# A nanobody against an LpdD-like protein

The target is a bacterial protein containing an LpdD-like chaperone-like domain, and the sequence here may cover just one domain. Its site combines a helical surface, an exposed strand and the loop following that strand.

Target sequence: MVEYELTKGKGRVRIHATVNSMGSDLVVRIYNRNAHIGAVAIGDYDCEQERASVSVITRLGHKDDALAGEAAYLLSKSIKRAVCVIAGVHLDNITSEEIDKILANTRSAISEIVDVCNQQKHVN

Starting nanobody: QVQLVESGGGLVQPGGSLRLSCAASGFNFKTSIMNWVRQPPGKGLEWVSGIFASGETATYADSVEGRFTIIRDNDKKMVYLQMTSLKTEDTAVYYCAKDGSGHLYEFGSLRGLDSEGQGTQVTVSS

All structures and changes in binding described here are predictions, with nothing measured. Numbering runs sequentially along each chain and follows no antibody scheme. Each step mutates the reference, the best design so far, and residues are the nanobody's unless assigned to the target.

## The helical face and the neighbouring strand

Step 1 combines T31V in CDR1 with S54F in CDR2, and ranks about level with the start. Val31 only grazes target Ala66 and Ile99, whereas threonine rested against the latter. Phe54 lies against target Glu70, Leu103 and Arg107, hydrogen bonding to the glutamate through backbone. The extra hydrophobic surface brings no net gain.

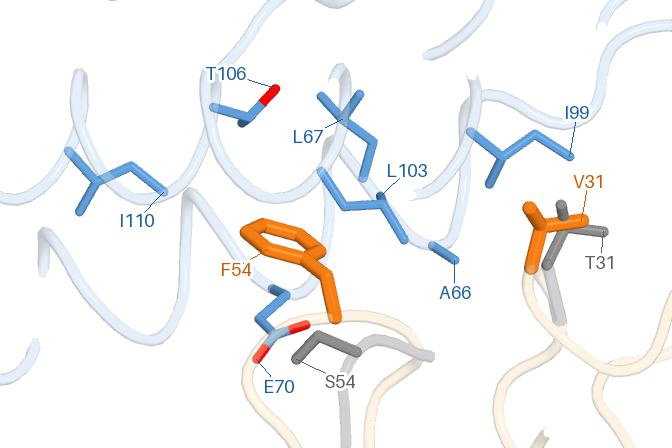
S54F and T31V near target Ala66, Glu70, Ile99 and Leu103, with old side chains gray, new ones orange and target residues blue. Here and below, any dashes link polar atoms that lie close in one sampled model; the discussion ignores those that don't recur across predictions.

With F52L and Y105T, step 2 ranks worse. Phe52 in CDR2 covered target Gly69, Glu70 and Tyr73, while Tyr105 in CDR3 lay against target Val56 and Asp65. The variant cannot be placed reliably, so blaming the loss of either ring is only an inference.

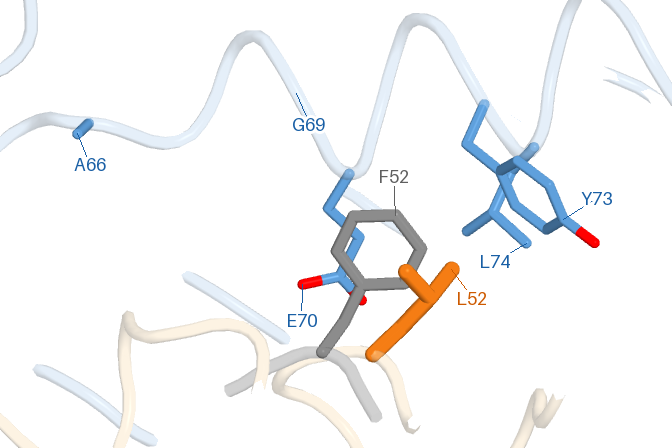
F52L beside target Gly69, Glu70 and Tyr73.

Step 3, H103G in CDR3, leaves the ranking essentially unchanged. Histidine's contact with target Leu60 and its extra hydrogen bond to the backbone of target Thr58 disappear, but the main-chain bond to that threonine survives. The side chain looks dispensable.

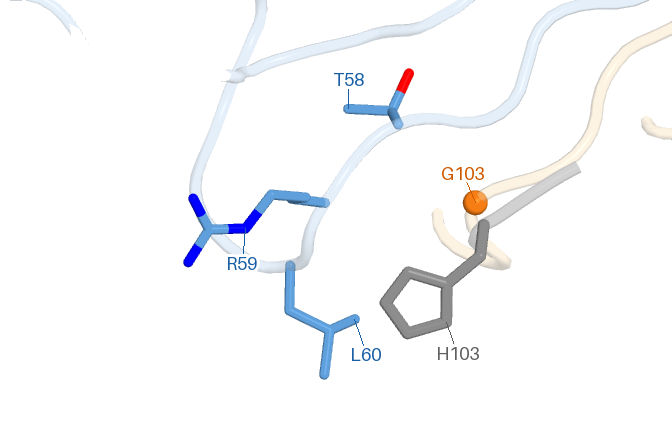
H103G alongside target Thr58, Arg59 and Leu60.

T31I and L104K, in step 4, make no appreciable difference. Ile31 reaches target Lys63 as well as Ile99, and position 104 only skims the target strand, whether leucine or lysine.

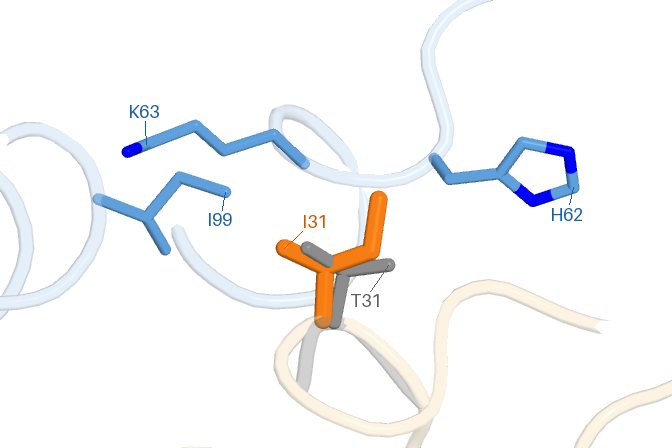
T31I with target His62, Lys63 and Ile99.

Step 5 pairs F52N with G102T, and the modelled interface deteriorates. No trustworthy pose emerges. Small, polar asparagine is probably a poor substitute for a ring lying on a helix, although replacing Gly102, which just brushed target Thr58, could also strain CDR3.

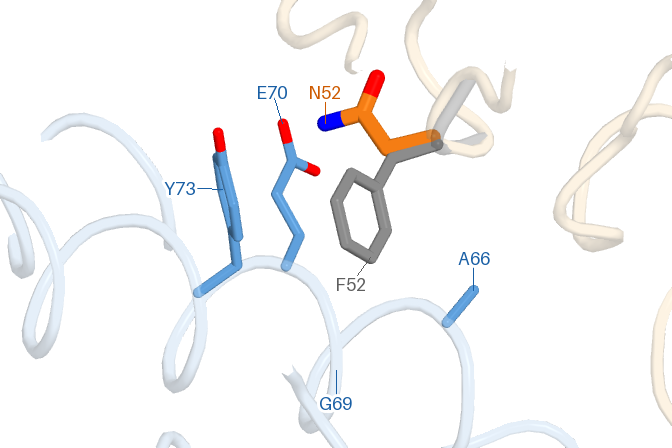
F52N, laid onto the earlier design's pose, near target Gly69, Glu70 and Tyr73.

## CDR1 and the helix around target Ile99

K30T, in step 6, ranks much like the reference. Lys30 made a hydrogen bond to target Ser96 and a salt bridge to target Asp100, while threonine makes no lasting contact. Those polar links seem to contribute little, perhaps because water competes for them.

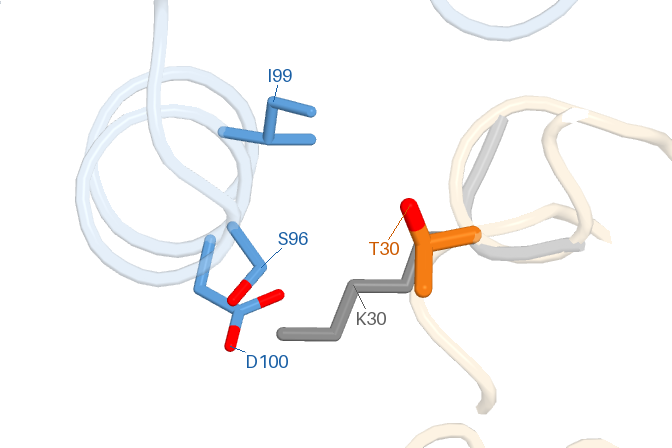
K30T opposite target Ser96, Ile99 and Asp100.

Step 7 introduces K30R and T31L, and ranks better. Arg30 keeps both of lysine's polar links and also leans on target Ser96 and Ile99. Leu31 spans target Lys63 and Ile99, and elsewhere Glu65 gains a salt bridge to target Arg51. Fuller cover of the hydrophobic isoleucine plausibly helps, though neither mutation can be credited alone. This variant replaces the start as the reference.

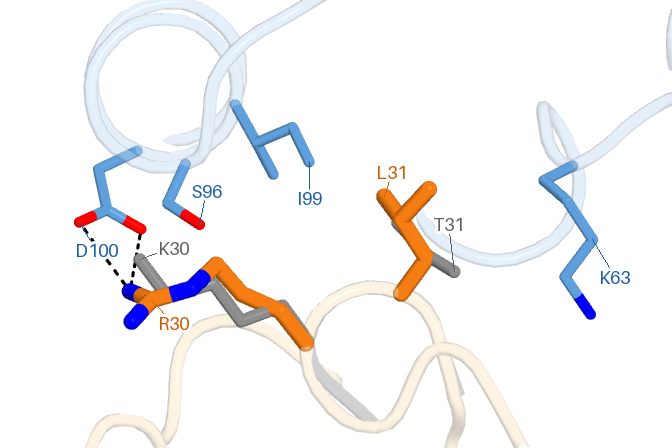
K30R and T31L with target Lys63, Ser96, Ile99 and Asp100.

## CDR3 and CDR2 across the site

The combination of L104K and Y105T in step 8 is expected to hurt. Thr105 retains the main-chain bond to target Val56, but loses tyrosine's packing against target Val56 and Asp65 and its hydrogen bond to the aspartate's backbone. The Glu65 salt bridge also goes. Since L104K was tolerated in step 4, suspicion falls mainly on Y105T.

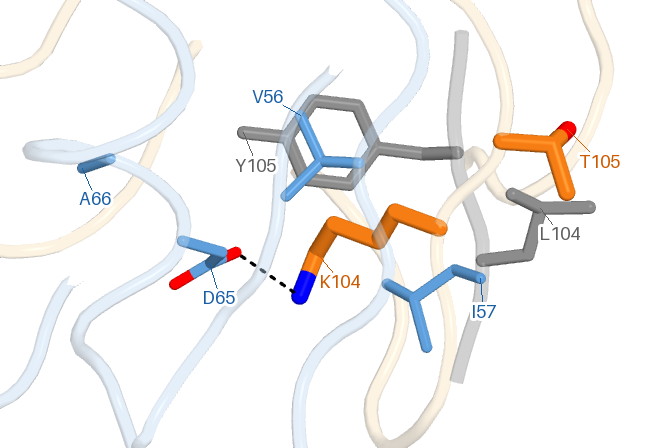
Y105T and L104K near target Val56, Ile57 and Asp65.

Step 9, S54N with T57K, ranks far worse. Ser54 and Thr57 both hydrogen bonded to target Glu70, with the serine also bonding to target Arg107 and the threonine nestling against target Tyr73 and Leu74. The variant's placement is uncertain, but lysine may be too long for this niche, despite the glutamate's attractive charge.

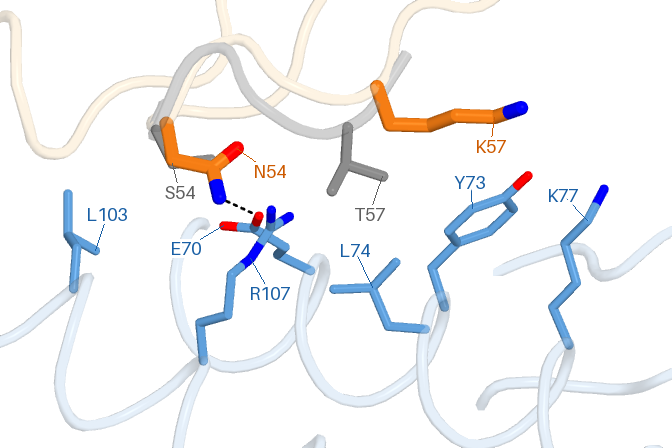
T57K and S54N among target Glu70, Tyr73, Leu74 and Arg107.

F52L and A53T make the step 10 variant less likely to bind, by the model. Leu52 touches target Leu74 but leaves target Gly69, whose lack of a side chain offers room for a flat ring. Thr53 gains hydrogen bonds to target Glu70 as Ser54 loses its own, and Arg30 loses contacts too. The new bonds apparently fail to repay the disturbance.

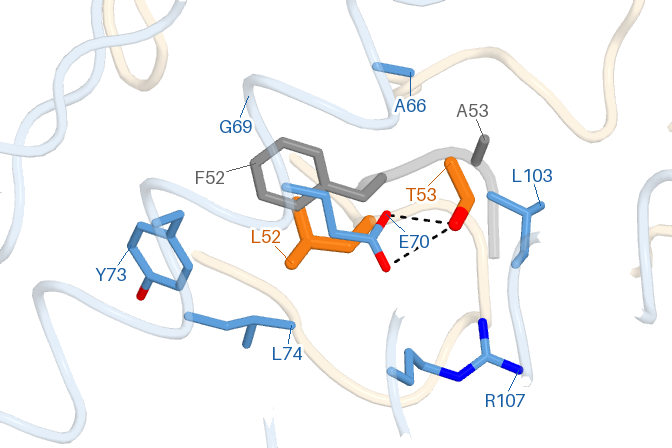
F52L and A53T beside target Gly69, Glu70, Tyr73 and Leu74.

## CDR3 along the strand and loop

Step 11 tries H103A, with no real change in rank. Ala103 lacks the main-chain bond to target Thr58 and merely grazes target Val56. The contacts do not explain why that loss is tolerated.

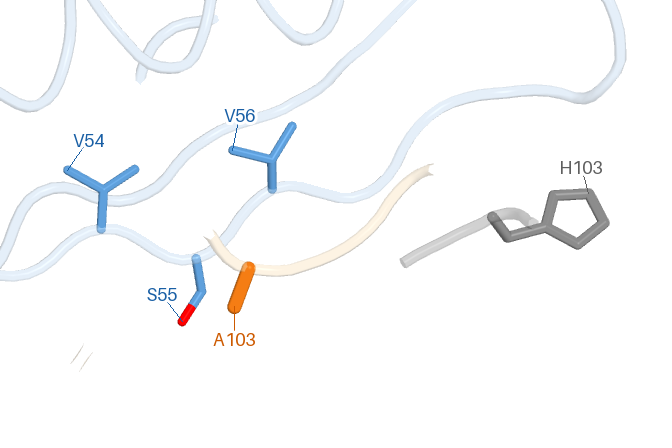
H103A, with the old binder laid onto the new pose, near target Val54, Ser55 and Val56.

In step 12, K98S and H103G come together, and the modelled interface improves. Position 98 has no persistent target contact before or after. Gly103 keeps the bond to target Thr58, and Ser101 gains a main-chain bond to target Gly61, although Tyr105's packing and the Glu65 salt bridge are lost. CDR3 may be settling differently against the target loop. H103G alone was neutral in the starting design, so K98S or the combination may matter. Both are carried forward.

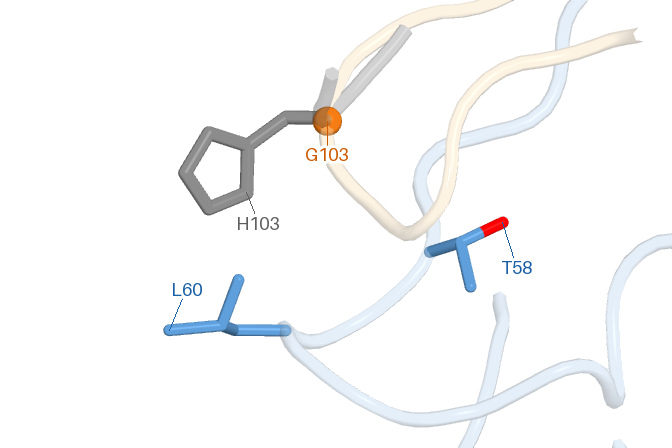
H103G next to target Thr58 and Leu60.

F107V, alone in step 13, ranks better. Both residues pair their backbone with target Val54, but valine also packs against it. A compact, β-branched side chain favors strand geometry, which probably suits this spot. Val107 joins the reference.

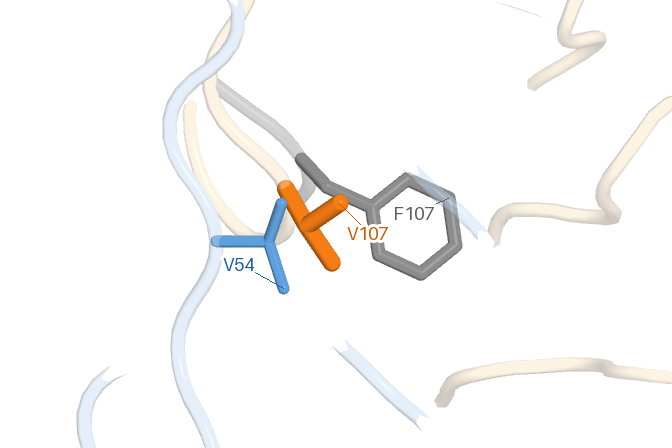
F107V against target Val54.

## Side chains over the helices and strand

Step 14 combines F52H with V107L and ranks far worse. His52 still meets target Gly69 and Glu70 but loses target Tyr73. Leu107 keeps valine's contacts and reaches that tyrosine itself. The more polar ring at 52 is the likelier cause, though the two mutations are not separated.

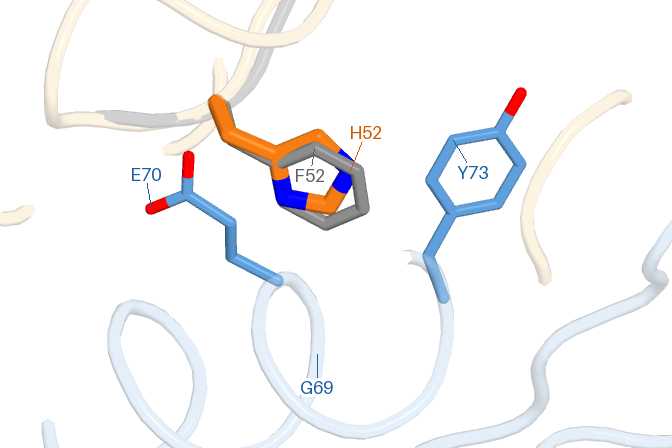
F52H facing target Gly69, Glu70 and Tyr73.

With L31I and V107F in step 15, the modelled interface deteriorates. Ile31 holds target Lys63 and Ile99 but misses target Ala66, which leucine reaches in the reference. Phe107 gives up the packing on target Val54, and Ser101 loses its bond to target Gly61. Undoing step 13 could be explanation enough, so isoleucine's share is unclear.

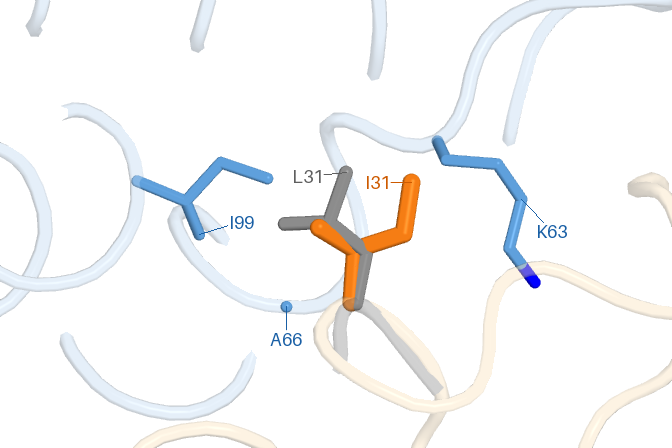
L31I among target Lys63, Ala66 and Ile99.

G103N and Y105M, in step 16, are together expected to hurt. Both positions keep their main-chain bonds, and methionine even adds packing on target Val56. However, Asp99 and Gly100 lose their links to target Lys63, and Ser101 releases target Gly61, suggesting that the cost lies in the shape of CDR3.

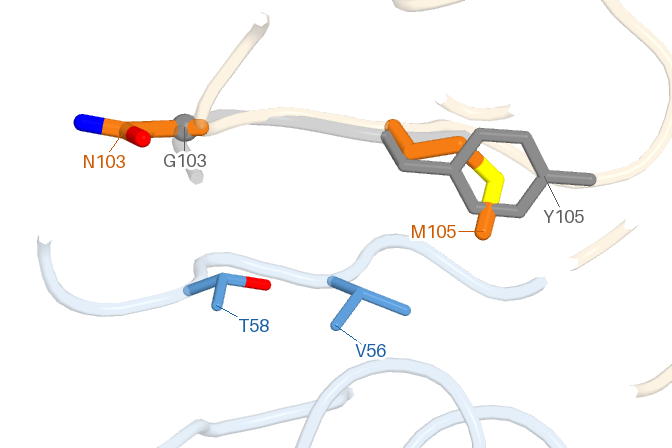
Y105M and G103N along target Val56 and Thr58.

Step 17, Y105H, ranks worse. Histidine preserves the backbone pairing with target Val56, yet the bond from Ser101 to target Gly61 again disappears. Tyrosine may support the loop's conformation, since its direct contacts here do not explain the preference.

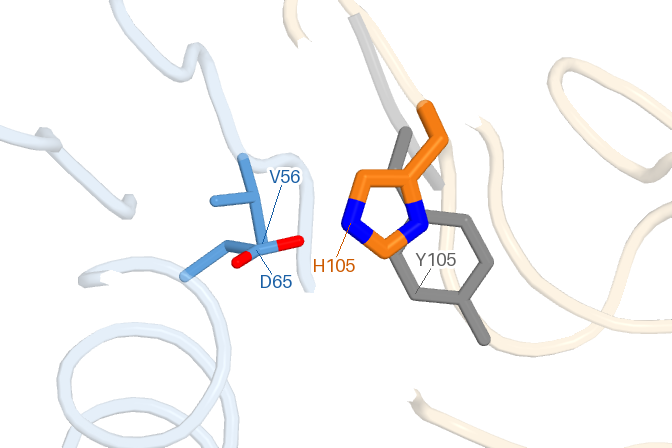
Y105H near target Val56 and Asp65.

## The whole interface

The best design is the reference from step 13, carrying K30R, T31L, K98S, H103G and F107V. It ranks far better than the start, and its interface is predicted with moderate confidence.

Final nanobody: QVQLVESGGGLVQPGGSLRLSCAASGFNFRLSIMNWVRQPPGKGLEWVSGIFASGETATYADSVEGRFTIIRDNDKKMVYLQMTSLKTEDTAVYYCASDGSGGLYEVGSLRGLDSEGQGTQVTVSS

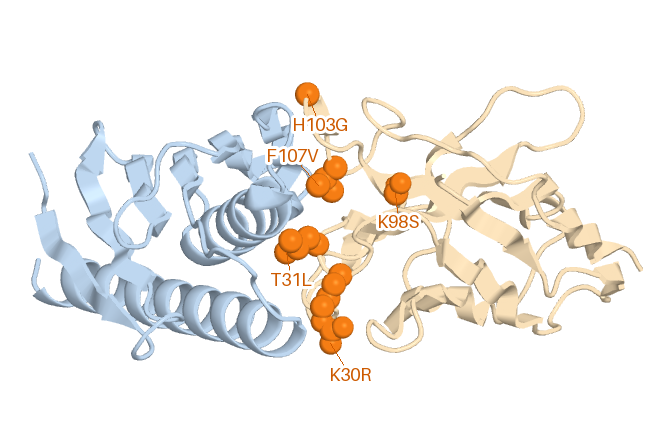
The final complex, with the target pale blue, the binder pale orange and side chains that differ from the start as orange spheres.

On the helical face, the predictions favor phenylalanine at 52, lying across target Gly69, Glu70 and Tyr73. Every variant replacing it ranks lower, though each carries a second mutation. Nearby, the small hydroxyl residues Ser54 and Thr57 suit target Glu70, with 54 also tolerating phenylalanine in one variant. In CDR1, Arg30 and Leu31 are favored as a pair, covering target Ile99 while retaining the salt bridge to target Asp100.

Along the strand and loop, the predictions favor backbone pairing, from binder positions 101, 103, 105 and 107 to target Gly61, Thr58, Val56 and Val54 respectively. That goes best with Ser98 and Gly103 together, tyrosine at 105 and valine at 107. The binder's Asp62 and Asp99 add salt bridges to target Arg51 and Lys63, though neither is varied.

By the model, the things to avoid are replacing Phe52 or Tyr105, restoring phenylalanine at 107, combining Asn54 with Lys57, and changes that detach CDR3 from target Gly61.